Varying a nanobody against a Thermoprotei metallopeptidase-like protein

A tryptophan on a helix is the landmark of this site on the target, a metallopeptidase-like protein from Thermoprotei. The starting nanobody surrounds it with side chains from its framework and all three binding loops, CDR1, CDR2 and CDR3, and also reaches across neighbouring strands and loops. All structures and binding effects described here come from computation rather than experiment.

Target sequence: MQVLKLEKAEDVKKLALRINKEANMGIDLNKVVFLRSRNSKTTAIARTLTLPPQWRYVLGEDILYIVEVVSEKFDNLECNDKIFVITHELMHIPRTMKGLRNHNYKGFKQIRRISKELAKELC

Starting nanobody: EVQLVESGGGLVQPGRSLTLSCAASGFLLRSFLTGWYRQAPGKQRELVAAIIFDTGGAADSVKGRFTISRDNAKNSIYLQMNSLRPEDTALYYCAAYDYYDTHEYYWGQGTQVTVSS

Each step makes one or more mutations in the parent, the best nanobody so far, and compares the result with it.

The first step is Y99L in CDR3, where the tyrosine rests against I66 on a target strand. The variant is a better predicted binder and becomes the parent. Leucine keeps that contact and adds target L49, which suggests that an aliphatic side chain fits this aliphatic patch better than a broad ring with a polar tip.

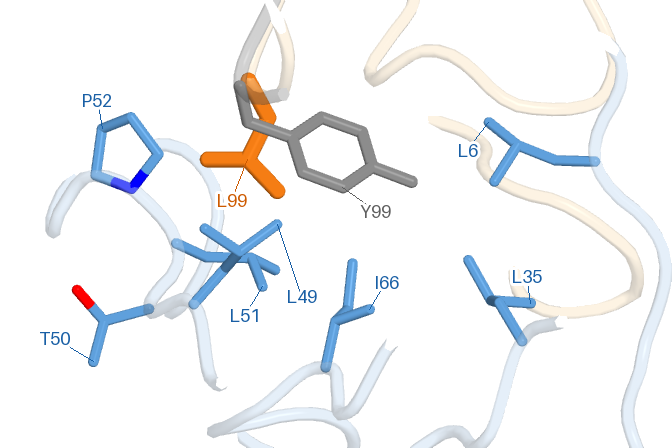
Y99L beside target L49 and I66, with the old side chain in gray, the new one in orange and target residues in blue. Here and below, any dashes link polar atoms that lie close in one sampled model; the text follows the consensus of the predictions, so the two can differ.

L33W/L99Y enlarges a CDR1 leucine that touches target L51 and W55, and restores tyrosine beside target L49 and I66. The pair scores below the parent and is dropped. W33 adds target P52 and I66, while Y99 trades I66 for a hydrogen bond to the target's T50 backbone. However, binder Y37 loses its hydrogen bond to target W55, and other packing shifts. The larger rings may disturb their neighbours, and the first step already counts against the tyrosine.

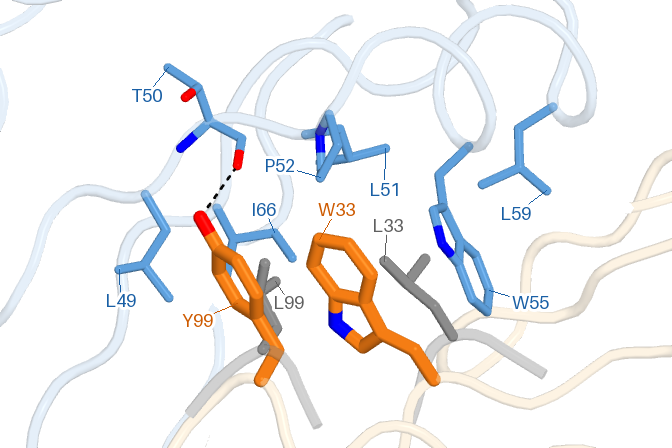
L33W/L99Y with target L49, T50, L51, P52, W55 and I66.

Y105D replaces a CDR3 tyrosine that both lies against target W55 and hydrogen bonds to it. The mutation is predicted to be neutral, so the parent stays. Aspartate makes no lasting target contact, and the hydrogen bond from binder Y37 also goes. Binder Y97 now meets W55 and binder A50 meets target V58, which may compensate.

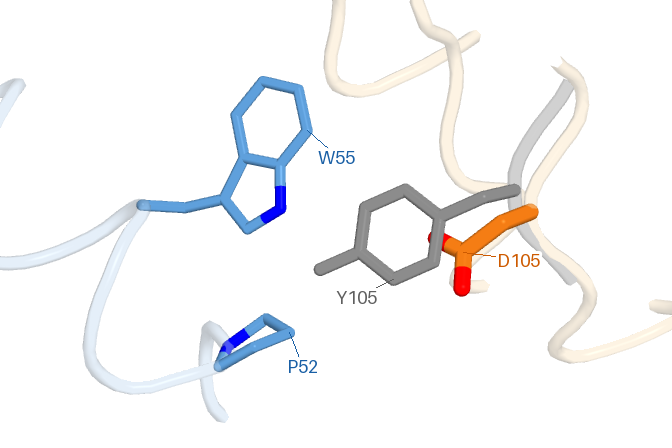
Y105D near target P52 and W55.

In CDR2, T55S removes a methyl group from a threonine touching target I63. The variant scores level with the parent and is not kept. Serine still reaches I63, so the methyl appears dispensable.

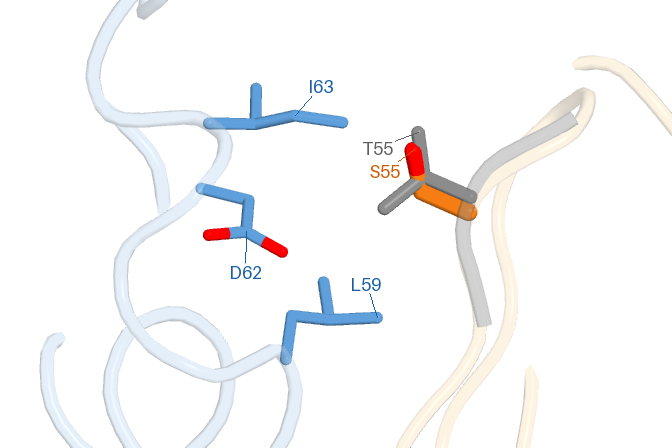
T55S with target L59, D62 and I63.

S31V/Y100Q alters CDR1 and CDR3 together. Binder S31 touches target L6 and hydrogen bonds to its backbone, while Y100 covers target L4, L6, L35 and L49 and makes a backbone hydrogen bond to R47. The combination is expected to reduce affinity and is set aside. Valine still touches L6 but has no hydroxyl to bond with. Glutamine keeps the R47 bond, yet of the leucines it retains only L6. Uncovering this hydrophobic surface is a plausible cost, though the two mutations cannot be judged separately.

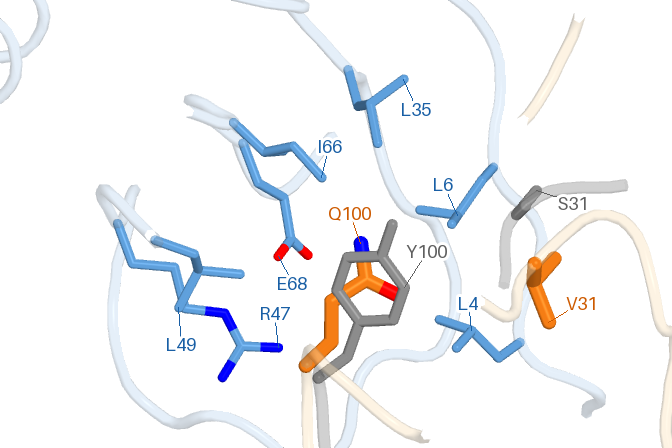
S31V/Y100Q with target L4, L6, L35, R47 and L49.

S31D/D101N changes the same serine along with a CDR3 aspartate that contacts target K41 and forms a salt bridge with R47. Predicted binding is about unchanged, and the parent stands. D31 touches target L6 without the backbone bond, N101 only grazes target L4 and R47, and binder F53 picks up target V33. Neither lost polar interaction seems essential, which hints that packing mattered more in the previous step.

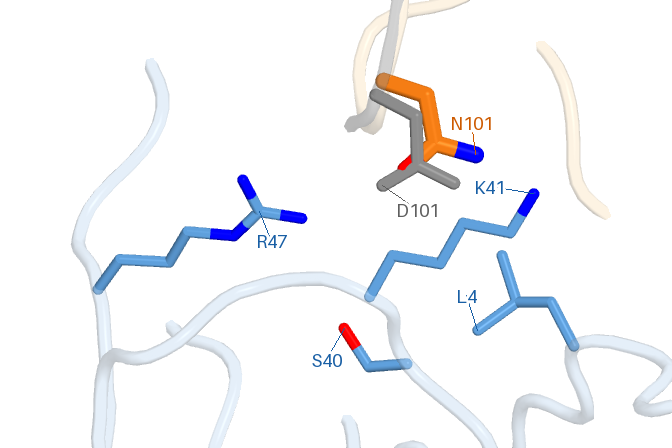
D101N with target L4, S40, K41 and R47.

L99M puts a longer, flexible side chain in place of the leucine lying on target L49 and I66. It is neither superior nor inferior by the score, so leucine remains. Methionine holds both contacts and adds target L51. The patch apparently accepts either side chain, and an extra contact need not bring an advantage.

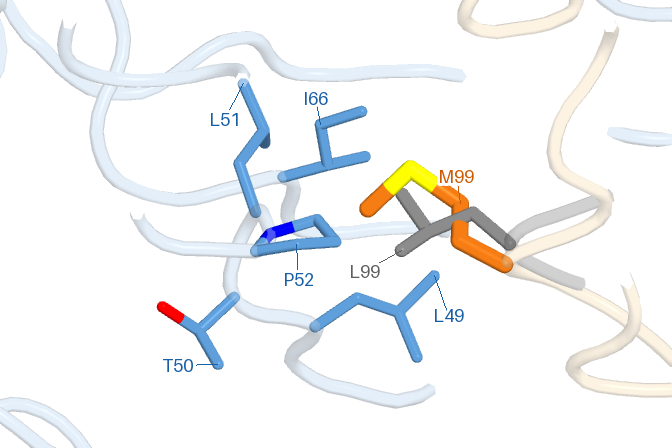
L99M beside target L49, L51 and I66.

T34L/L99V shortens that same leucine and replaces a CDR1 threonine that only brushes target W55. This is a poorer predicted binder, and neither mutation is retained. L34 is as marginal to the interface as the threonine was, while V99 scarcely reaches target L49, T50 and I66. Valine is probably too short, although an effect of T34L on the nanobody's own structure cannot be excluded.

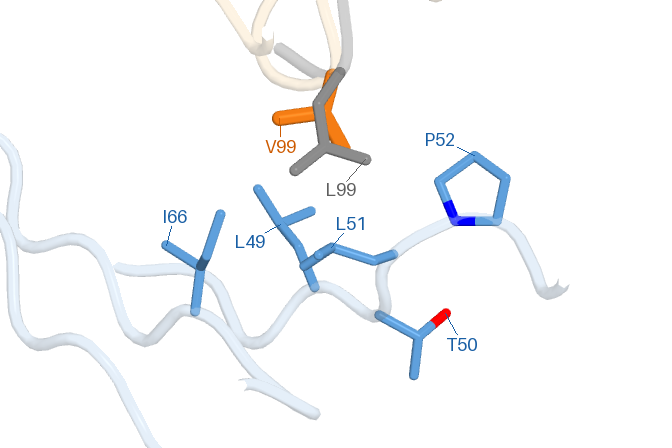
L99V beside target L49, T50 and I66.

D101Q returns to the aspartate that touches target K41 and pairs with R47. The effect is predicted to be neutral, and aspartate stays. Glutamine gives up the salt bridge but contacts target L4 and K41 and hydrogen bonds to the K41 backbone, while binder Y100 gains target I66. As with asparagine, a negative charge looks optional here.

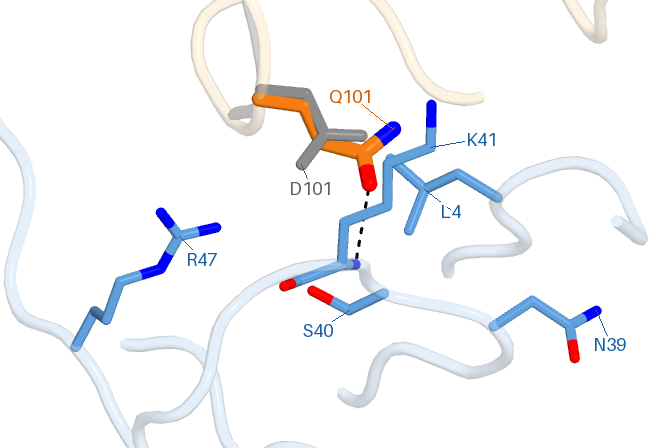
D101Q with target L4, S40, K41 and R47.

G56T adds a side chain to a CDR2 glycine at the fringe of target L59. It scores about the same as the parent and is left behind. Threonine also just skims L59, so it seems to offer no useful packing.

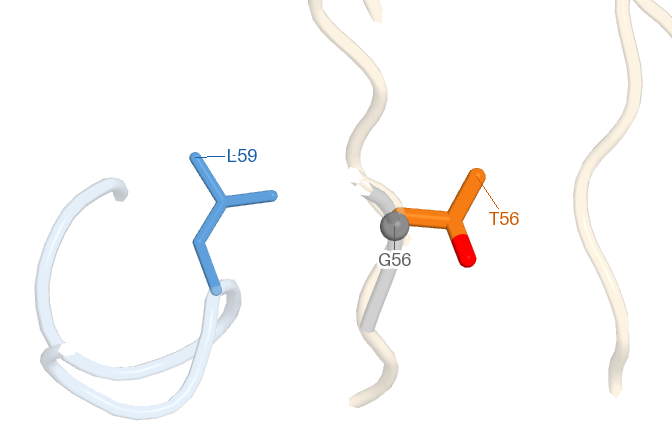
G56T near target L59.

F53L/Y100I exchanges two aromatic residues for aliphatic ones. F53 in CDR2 touches target L6, E7, K8 and L35, and Y100 lies over target L4, L6, L35 and L49. The pair is superior by the score and becomes the new parent, together with the earlier Y99L. L53 contacts only L35, while I100 touches target L4, L6 and E68 and preserves the backbone bond to R47. Nearby, binder S31 gains target L4, and binder D101 gains packing and a hydrogen bond with target S40. Smaller hydrophobic side chains may let the loops settle more closely, but neither mutation can be credited alone.

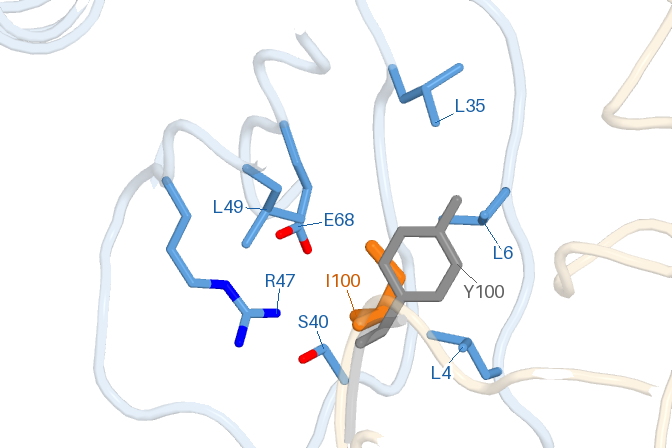
Y100I with target L4, L6, S40, R47 and E68.

G56T is now made in this new parent, whose glycine still has only glancing contact with target L59. The prediction is again neutral, and glycine is retained. Threonine engages L59 no more firmly than it did in the earlier background.

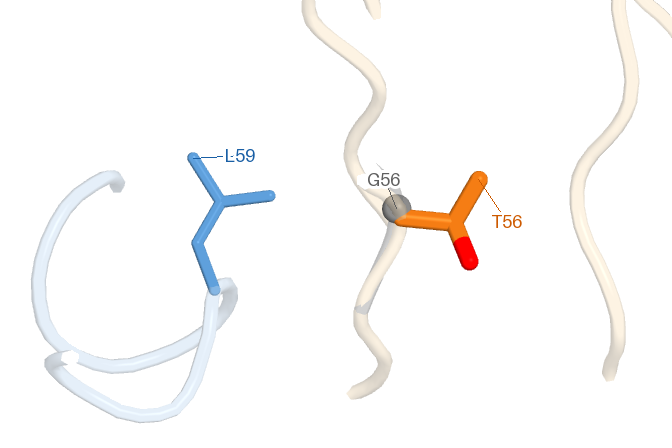
G56T and the neighbouring target residue L59.

L28R/I100W replaces a CDR1 leucine resting on target V3 and the isoleucine against target L4, L6 and E68. The change is predicted to be deleterious and is discarded. R28 still touches V3 but brings its positive charge near target K5. W100 keeps L4, L6 and the backbone bond, trading E68 for packing with target R47 and L49, and binder L99 loses target I66. Charge repulsion, crowding by the large ring, or both could be responsible.

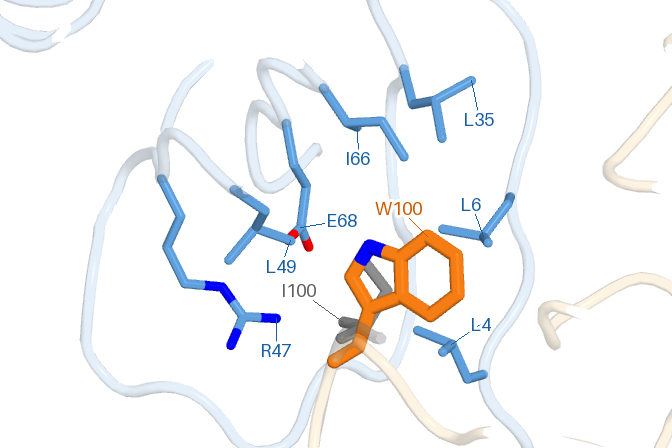
I100W with target L4, L6, R47, L49, I66 and E68.

A50M/G56Y enlarges two CDR2 residues, the alanine against target W55 and L59 and the glycine at the edge of L59. The variant is inferior by the score, so the parent is unchanged. M50 adds target V58, and Y56 hardly engages L59. Meanwhile, the hydrogen bond between the backbones of binder A58 and target V58 disappears. The added bulk may hold the nanobody too far from the helix for that bond to form.

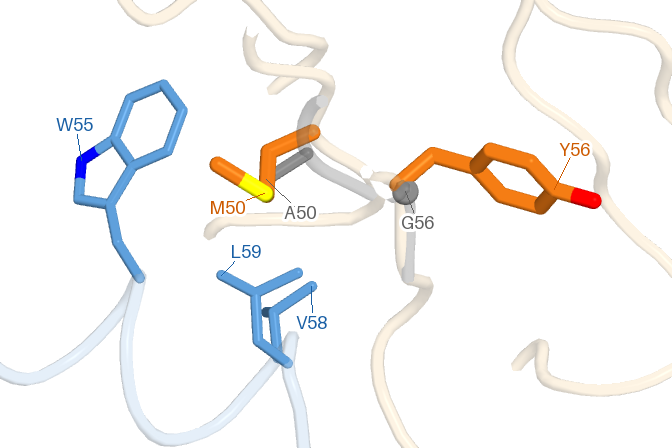
A50M/G56Y with target W55, V58 and L59.

I52F changes a CDR2 isoleucine that makes only faint contact with target L59, I63 and I66. The mutation is expected to enhance affinity and is carried forward. Phenylalanine sits against target L6, L35 and I66, while binder T55 gains target L59 and binder Y97 gains target W55. This single mutation has a likely explanation: the ring fills a hydrophobic space that isoleucine left open.

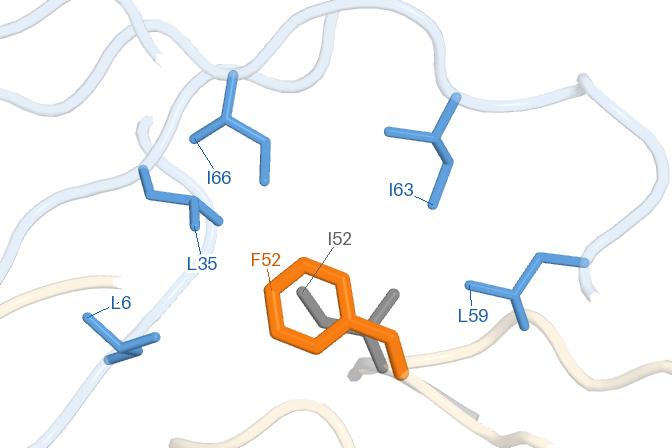
I52F with target L6, L35, L59, I63 and I66.

D98V replaces a CDR3 aspartate that merely grazes target L4. It scores below the parent and is not adopted. Valine has no persistent target contact, and packing is lost between binder S31 and target L4, binder F52 and target L6, and binder D101 and target S40. The aspartate's own contacts do not explain the result, but it may help hold the loops in shape.

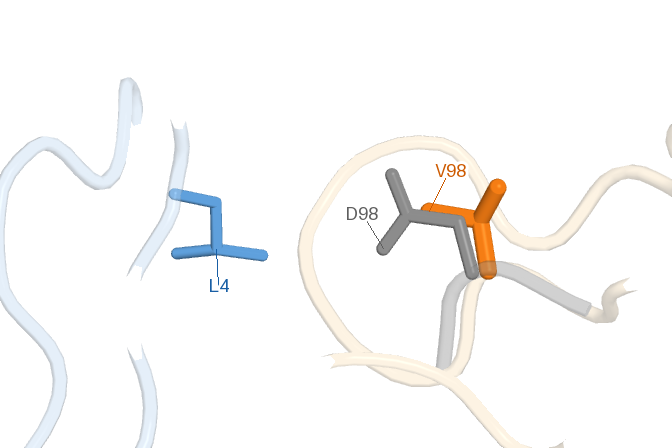
D98V near target L4.

G26E/S31R introduces charges into CDR1. The glycine lightly touches target V3, and the serine nestles against target L4 and L6, hydrogen bonding to the backbone of each. The variant is a poorer predicted binder, and the parent is kept. E26 finds no stable partner on the target, and R31 keeps only packing with L4. Binder F52 also loses target L6, and both F52 and L53 lose target L35. Arginine may be too long for this close approach, though its effect is not isolated from that of G26E.

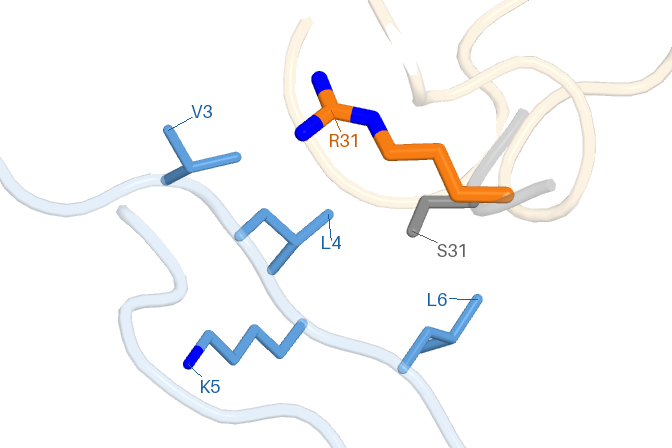
S31R with target V3, L4, K5 and L6.

The best design overall carries I52F/F53L/Y99L/Y100I. It scores far above the starting nanobody, and its interface is predicted with confidence.

Final nanobody: EVQLVESGGGLVQPGRSLTLSCAASGFLLRSFLTGWYRQAPGKQRELVAAIFLDTGGAADSVKGRFTISRDNAKNSIYLQMNSLRPEDTALYYCAAYDLIDTHEYYWGQGTQVTVSS

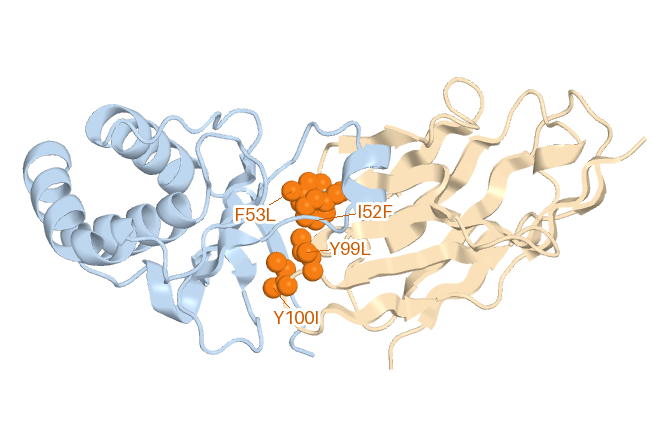
The whole final complex, with the target in pale blue, the binder in pale orange and the side chains of I52F/F53L/Y99L/Y100I as orange spheres.

The predictions favor hydrophobic side chains sized to the target surface formed by L4, L6, L35, L49 and I66. On the binder, that means phenylalanine at 52, leucine or methionine at 99, and leucine at 53 paired with isoleucine at 100. Around target W55 and its helix, the favored design keeps binder L33, Y37, L47, a small A50 and Y97, along with the backbone hydrogen bond from A58.

Among the binder's polar residues, a small serine at 31 suits the target backbone, and D98 is worth keeping despite its scant contact. D54 forms a salt bridge with target K8, though no step tests its value. Binder positions 55, 101 and 105 tolerate the replacements tried. The combined mutations suggest avoiding extra bulk at 33 or at 50 and 56 together, valine at 99, glutamine or tryptophan at 100, and arginine at 28 or 31. Above all, the predictions favor filling open hydrophobic space without displacing the contacts around it.